The binder in this study covers a patch of glutaredoxin from an unclassified Mesorhizobium: the loop and helix tip around its Cys-Thr-Pro-Cys motif, together with a neighbouring Thr-Thr-Val loop. The binder is a nanobody (VHH). Every structure here is a prediction, and every verdict on binding is drawn from those predictions, with nothing measured.

Target: MRKIEIYGRQGCTPCANAKKFCAEHGFNFVYRDVIEDPQARAEMLARNPKATTVPQIFIGDTLVGGYAELSGRPLNELQQMIGE

Starting nanobody: QVQLVETGGGLVQAGGSLRLSCAASGRTFSKYDMAWFRQAPGTEREFVALIDWDGGTVYADSVKGRFVISRDNDKNMAYLQMNSLKSEDTAIYYCGAISPGGSLDFYSPKAYDYWGQGTQVTVSS

Predicted structure:
């Protein structure tokens, strides 16, 4: 089973919306603050070197994108990406 | 295109309060994150506060608890309420607008798409 990983920051409405989306649909997720945690920032940039904004959202090793990309995917596709 | 005009600067005694306003022209104001920066003589322009398009806020440590950023999307206005002013708050204050989406570079003046001309705040002791 793959986790949803959300890299975000304080004062970021789409980051908050991503967490709310996951909670509302019962998706387990891990939230990493990339301003307060330098290791989280380094990991996010290693996984997506082009990132200039947050959130950066991953399911397992797959980059989903930001909130629009997460919330715009069909729920059955998200469930398949997460697995059982 | 967005034009920004700051008002409300002036001379105030230490411990006093002042409210800055940033009026934006353009129908897309609600799509921007808004920020205040300040610049004292001999220094770089420094981040003060940001409010995102949906109301999330970030403050510089030096102003937390004293300054409050807010916005009114119906009036195309951003505000900075400055309380308990100190002499080190003396600066030209600039309003800036940046594309939304949780910019990682929001502390940097270089990330901002639009700027006002600034308004002087002077805190006398």
């Amino acid at each position: 089973m793959r986790k949803i990983e959300i890299y975000g920051r304080q004062g970021c409405t789409p980051c908050a919306n991503a967490k709310k989306f996951c909670a509302e649909h019962g998706f387990n997720f891990v939230y990493r603050d990339v301003i307060e945690d330098p290791q989280a920032r380094a990991e996010m940039l290693a996984r997506n070197p082009k990132a200039t904004t947050v959130p950066q959202i991953f399911i397992g090793d797959t980059l989903v994108g930001g909130y629009a990309e997460l919330s715009g995917r069909p729920l059955n596709e998200l469930q398949q990406m997460i697995g059982e | 295109q967005v034009q920004l005009v700051e008002t409300g600067g002036g001379l105030v005694q230490a411990g006093g309060s002042l409210r800055l306003s940033c009026a934006a022209s353009g129908r897309t104001f609600s799509k921007y994150d808004m920020a205040w920066f300040r610049q004292a003589p001999g220094t770089e322009r420094e981040f003060v506060a940001l409010i995102d398009w949906d109301g999330g806020t970030v403050y510089a440590d030096s102003v937390k608890g004293r300054f409050v950023i807010s916005r009114d999307n119906d009036k195309n206005m951003a505000y900075l309420q400055m309380n308990s002013l100190k002499s080190e708050d003396t600066a030209i204050y600039y309003c800036g607008a940046i594309s939304p989406g949780g910019s990682l570079d929001f502390y940097s003046p270089k990330a901002y798409d639009y700027w006002g001309q600034g308004t002087q705040v002077t805190v006398s002791s």

Residues are numbered sequentially along each chain, without an antibody numbering scheme. At the outset, the nanobody's CDR2 lies against target Thr13 and Pro14, while its CDR3 reaches target Arg9, Thr52, Thr53 and Val54. Each design is made from the best one so far, the incumbent, and compared with it. Mutations are always in the binder.

## Design 1: G56A

Binder Gly56, in CDR2, only grazes target Gly11 and Thr13. What does adding a methyl group with G56A do?

Result: The design is a poorer predicted binder, with no reliable pose. In the loop as it stands, glycine's flexibility may be worth more than the extra surface.

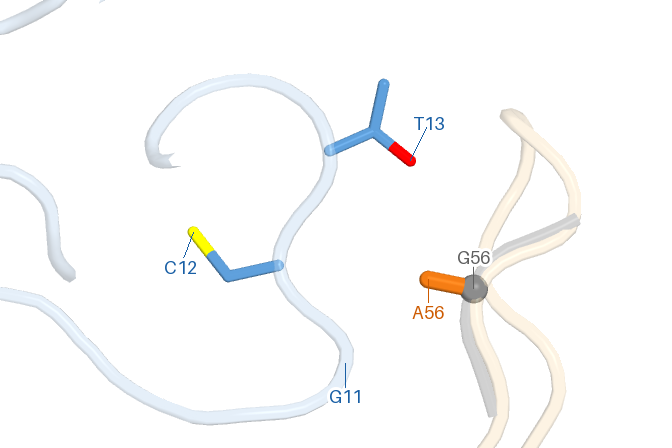
G56A laid onto the incumbent's pose, with the old side chain in gray, the new one in orange and target Gly11, Cys12 and Thr13 in blue. Each close-up shows one of several predicted models, with close polar atoms joined by dashes; only those that persist from model to model count as bonds in the text.

## Design 2: D52Q

Binder Asp52, in CDR2, rests against target Thr13 and hydrogen-bonds to both its side chain and its backbone. How does D52Q fare?

Result: It makes a poorer predicted binder whose placement is uncertain. Glutamine is longer and neutral, so it may not reproduce the short carboxylate's bonding geometry.

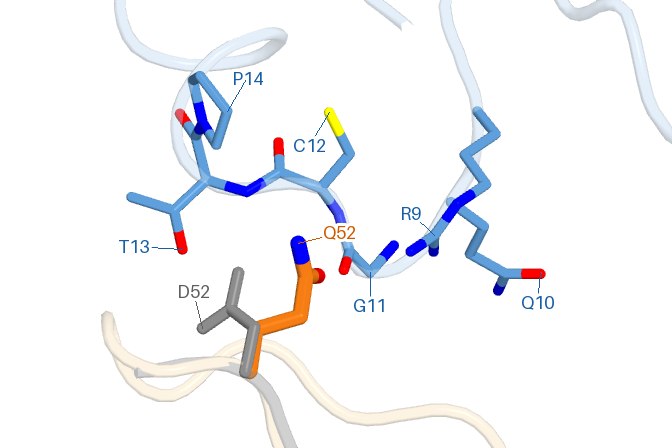
D52Q overlaid on the incumbent's pose, beside target Arg9 through Pro14.

## Design 3: W53F

Binder Trp53, also in CDR2, lies against target Pro14. What happens with the smaller aromatic ring of W53F?

Result: A much poorer predicted binder emerges, without a dependable pose. Proline rings stack well on aromatic faces, and the broad indole may offer coverage, or support for CDR2, that a phenyl ring cannot.

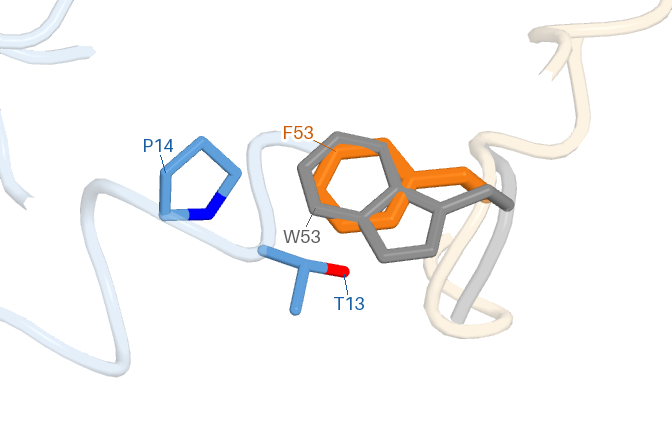
W53F placed on the incumbent's pose, with target Thr13 and Pro14.

## Design 4: L104N

Binder Leu104, in CDR3, nestles against target Thr52, Thr53 and Val54 and shares a backbone hydrogen bond with Thr52. What follows from L104N?

Result: This is a much poorer predicted binder, and it cannot be placed with confidence. Asparagine is close to leucine in size, but its polar amide probably suits the methyl groups of these target residues badly.

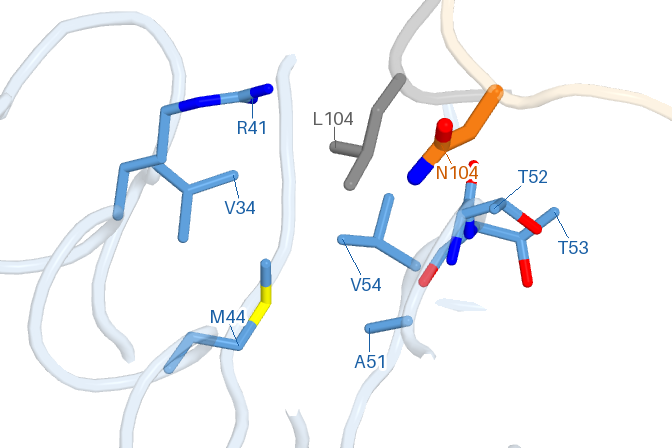
L104N laid onto the incumbent's pose, among target residues including Met44, Thr52, Thr53 and Val54.

## Design 5: D52S

D52S puts a small hydroxyl where binder Asp52 hydrogen-bonds to target Thr13. What is the effect?

Result: Serine gives a poorer predicted binder with no settled pose. It can form hydrogen bonds, but it is shorter and uncharged, and may be unable to engage Thr13 as aspartate does.

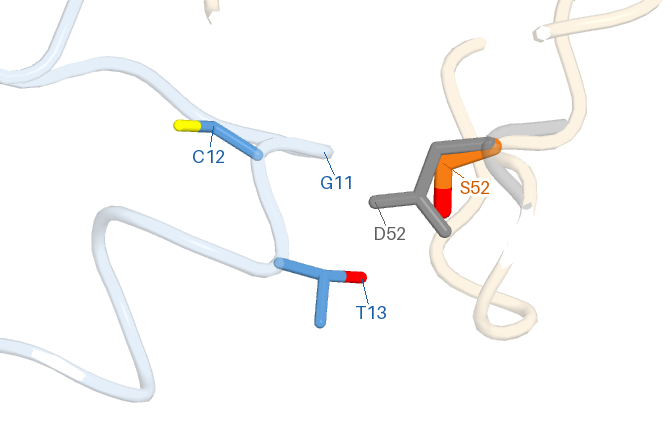
D52S overlaid on the incumbent's pose, near target Gly11, Cys12 and Thr13.

## Design 6: D52G

D52G removes the side chain with which binder Asp52 holds target Thr13. How does that compare?

Result: Predicted binding is about the same, and the incumbent stays. Gly52 merely brushes target Gly11, and binder Trp53 leaves target Pro14. However, binder Leu50, Val58 and Phe106 gain contact with target Gly11, Gln10 and Ile35, respectively. Having no side chain may allow a repacking that offsets the lost bonds, which serine and glutamine apparently do not achieve.

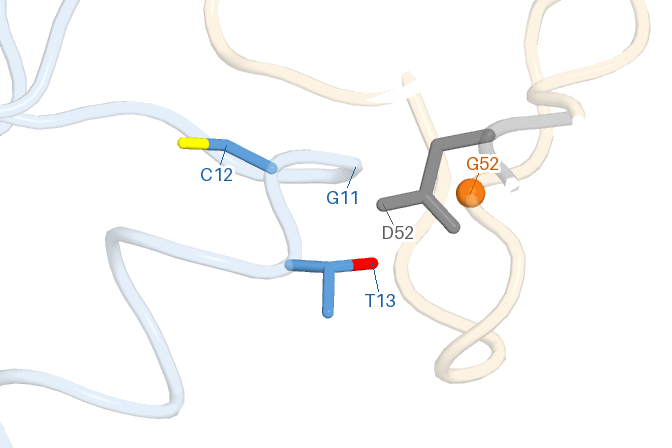
D52G with target Gly11, Cys12 and Thr13.

## Design 7: F106E

Binder Phe106, in CDR3, leans on target Arg9. What comes of F106E, which sets an acid near that positive charge?

Result: The mutant is a poorer predicted binder and lacks a trustworthy pose. A salt bridge is conceivable, but arginine also packs well against aromatic rings, and an exposed charge pair may not repay the loss of that packing.

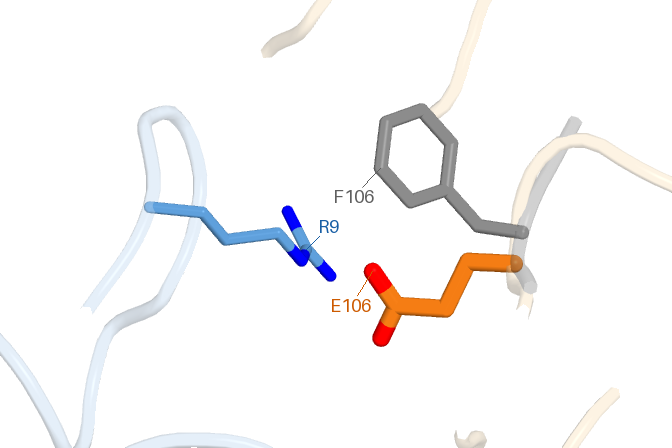
F106E placed on the incumbent's pose, next to target Arg9.

## Design 8: G56I

G56I installs a branched hydrophobic side chain where binder Gly56 skims target Gly11 and Thr13. How does it do?

Result: It too is a poorer predicted binder, with no clear placement. Isoleucine restricts the backbone and takes up room, either of which could disturb the present CDR2 conformation.

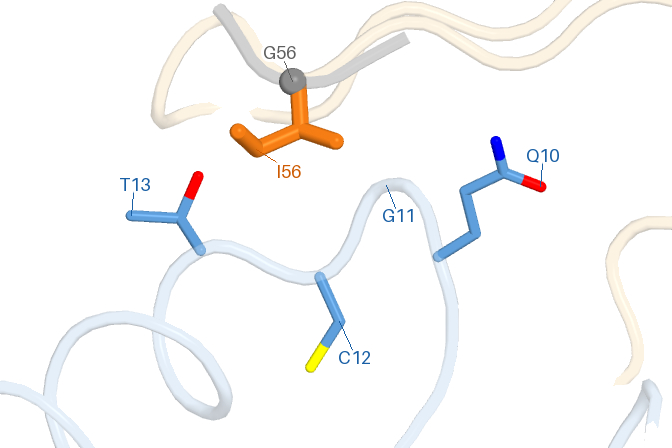
G56I laid onto the incumbent's pose, beside target Gln10 through Thr13.

## Design 9: D54Q

Binder Asp54, in CDR2, sits against target Thr13. What does the longer, neutral side chain of D54Q bring?

Result: The outcome is a poorer predicted binder of uncertain pose. No hydrogen bond to the target was at stake, so the contacts explain little. Aspartate often stabilizes tight turns and may do so here.

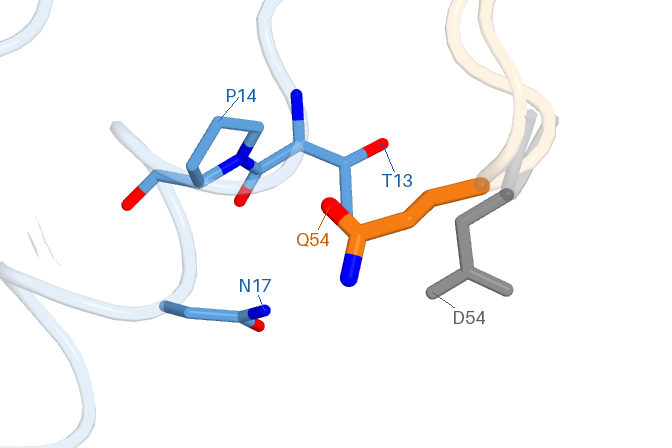
D54Q overlaid on the incumbent's pose, with target Thr13, Pro14 and Asn17.

## Design 10: L104P

Binder Leu104 meets target Thr52 through its backbone and lies against Thr52, Thr53 and Val54. What if L104P puts a different nonpolar residue there?

Result: Proline yields a much poorer predicted binder, with no credible pose. It lacks leucine's reach and has no backbone NH, so both packing and hydrogen bonding could suffer. Taken with asparagine, this suggests that shape matters here as well as hydrophobicity.

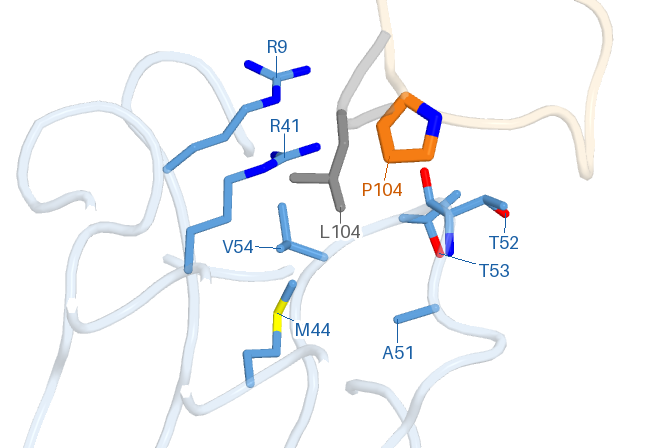
L104P placed on the incumbent's pose, among target residues including Met44, Thr52, Thr53 and Val54.

## Design 11: F106W

F106W enlarges the aromatic ring that binder Phe106 presents to target Arg9. Which way does the prediction move?

Result: The design is a poorer predicted binder, and its position is unresolved. Tryptophan generally pairs well with arginine, so its bulk may be the difficulty. With glutamate also disfavoured, the site seems to prefer a ring of phenylalanine's size.

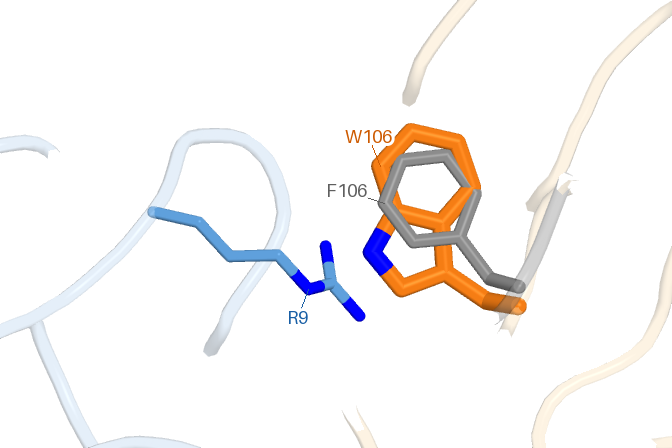
F106W laid onto the incumbent's pose, next to target Arg9.

## Design 12: T57P

Binder Thr57, in CDR2, makes only glancing contact with target Gly11. What does the rigid ring of T57P do?

Result: This is a much better predicted binder, and it becomes the incumbent. Pro57 itself only skirts target Gln10 and Gly11, and the larger changes lie elsewhere. Binder Asp33, in CDR1, forms a salt bridge with target Arg9, while binder Asp52 and Val58 settle against target Gly11 and Gln10, respectively. Binder Trp53 loses its contact with target Pro14, as does binder Leu104 with target Val54. Proline probably holds CDR2 in a shape that seats the nanobody better along the Arg9 to Gly11 loop.

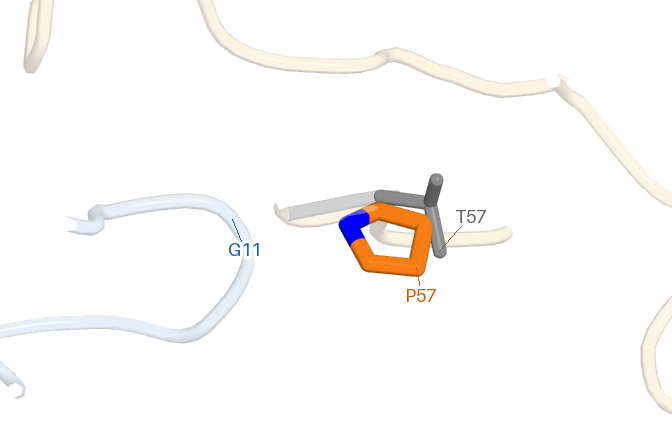
T57P beside target Gly11.

## Design 13: D52T

With Pro57 carried forward, binder Asp52 lies against target Gly11 and Thr13 and keeps its hydrogen bonds to Thr13. How does D52T perform?

Result: Threonine makes a much poorer predicted binder, with no reliable pose. Like serine, it offers a hydroxyl in place of a carboxylate, and its branch may also crowd this close approach to the target.

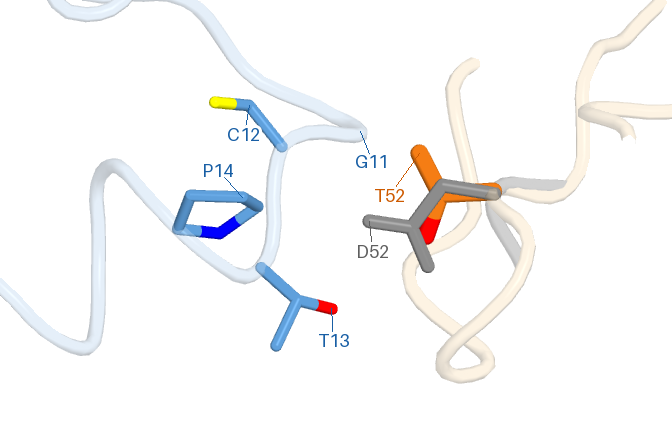
D52T overlaid on the incumbent's pose, near target Gly11 through Pro14.

## Design 14: G102R

Binder Gly102, in CDR3, forms a backbone-to-backbone hydrogen bond with target Val54. What happens when G102R adds a long, charged side chain?

Result: The variant is a much poorer predicted binder. Arg102 gives up the Val54 bond and hardly reaches target Thr52. Binder Leu104 loses its backbone bond to target Thr52 and its contact with target Met44. It regains target Val54, and binder Ser103 adds a hydrogen bond to target Arg9, but these evidently do not compensate. Glycine probably lets the two backbones come close enough to pair.

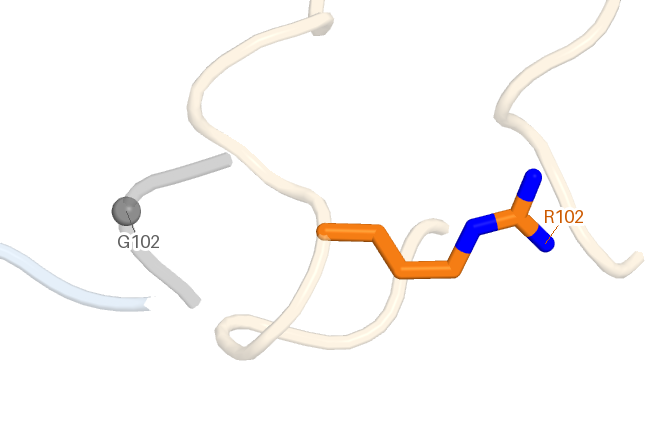
G102R with the earlier binder laid onto the new pose, and no target residue near enough to be drawn.

## Design 15: D52N

D52N keeps the shape of binder Asp52, which contacts target Gly11 and hydrogen-bonds to Thr13, but neutralizes it. What is the outcome?

Result: Asparagine gives a much poorer predicted binder that cannot be confidently placed. It replaces an accepting oxygen with a donating NH2. Since size hardly changes, the carboxylate's charge or its pattern of acceptors is probably what suits Thr13.

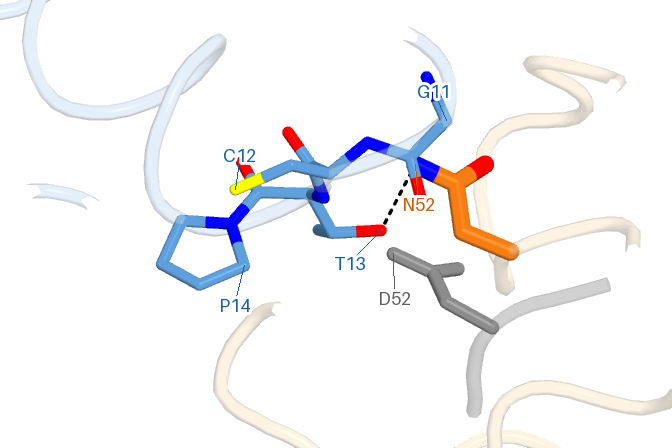
D52N with target Gly11, Cys12, Thr13 and Pro14.

## Design 16: G56A

Binder Gly56 still only grazes target Gly11 and Thr13. What does G56A do now that its neighbour is Pro57?

Result: This time it is a better predicted binder and takes over as the incumbent. Ala56 rests against target Gly11. Only Pro57 separates this design from Design 1, so the proline appears to position the loop where a methyl group can make useful contact. A mutation's value can depend on the residue next to it.

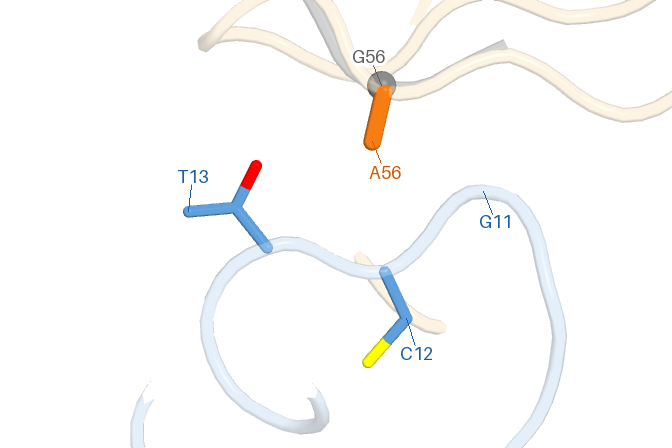
G56A beside target Gly11, Cys12 and Thr13.

## Design 17: D54P

The incumbent now carries Ala56 and Pro57, and binder Asp54 still touches target Thr13. How does another CDR2 proline, from D54P, fare?

Result: It produces a much poorer predicted binder with no dependable pose. Proline may force backbone angles that this turn cannot take. As with glutamine, losing aspartate's support for the loop could also contribute.

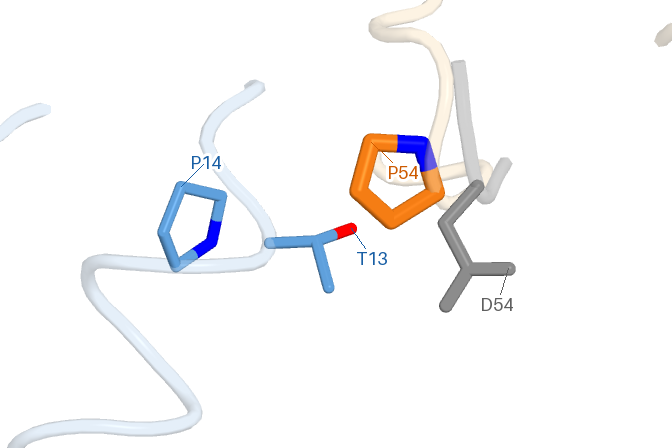
D54P laid onto the incumbent's pose, with target Thr13 and Pro14.

## Design 18: G101S

Binder Gly101, in CDR3, has only faint contact with target Thr53. What does the hydroxyl of G101S change?

Result: The design is neither a better nor a poorer predicted binder, so the incumbent stays. Ser101 remains at the fringe of target Thr53, which suggests that a small side chain fits here but finds little to do.

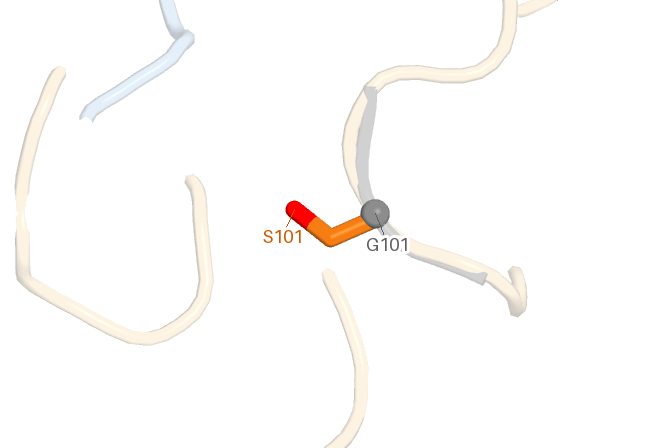
G101S, with no target residue close enough to be drawn.

## The final design

The best overall is Design 16, carrying G56A+T57P. It is a much better predicted binder than the starting nanobody, although its modelled interface is only moderately confident.

Final nanobody: QVQLVETGGGLVQAGGSLRLSCAASGRTFSKYDMAWFRQAPGTEREFVALIDWDGAPVYADSVKGRFVISRDNDKNMAYLQMNSLKSEDTAIYYCGAISPGGSLDFYSPKAYDYWGQGTQVTVSS

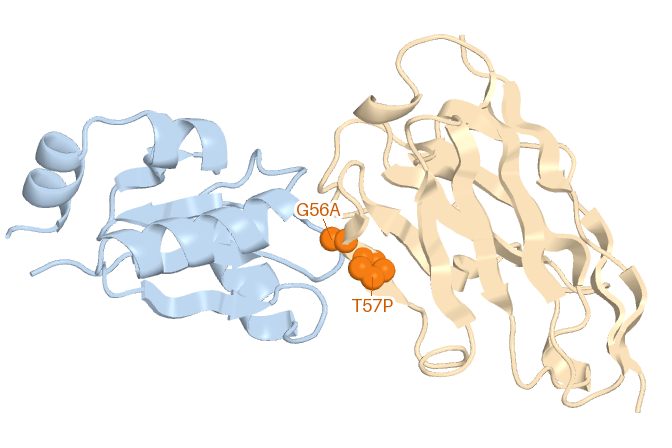
The whole final complex, with the target in pale blue, the binder in pale orange and the side chains changed by G56A+T57P as orange spheres.

## What this target wants

Along target Gln10 and Gly11, the predictions favour a close, pre-shaped CDR2. Binder Pro57 ends up sharing a backbone hydrogen bond with Gly11, flanked by the nonpolar contacts of Ala56 and Val58. Alanine helps only with the proline present, and proline at binder position 54 is strongly disfavoured.

At target Thr13, they favour binder Asp52 as the hydrogen-bond acceptor, with Trp53 and Asp54 alongside. Amides and hydroxyls at position 52 all fare worse, while glycine breaks even in the starting background. Phenylalanine at 53 and glutamine at 54 are also best avoided.

Target Arg9 takes a salt bridge from binder Asp33, a hydrogen bond from the Ser103 backbone and an aromatic face from Phe106, which joins Tyr107 against target Ile35. Phenylalanine is preferred at 106 over both glutamate and tryptophan.

At the target's Thr52 to Val54 loop, the predictions favour backbone pairing through binder Gly102 and Leu104, with the leucine side chain against target Met44, Thr52 and Thr53. Serine is tolerated at binder position 101, but arginine at 102 and asparagine or proline at 104 carry large predicted costs.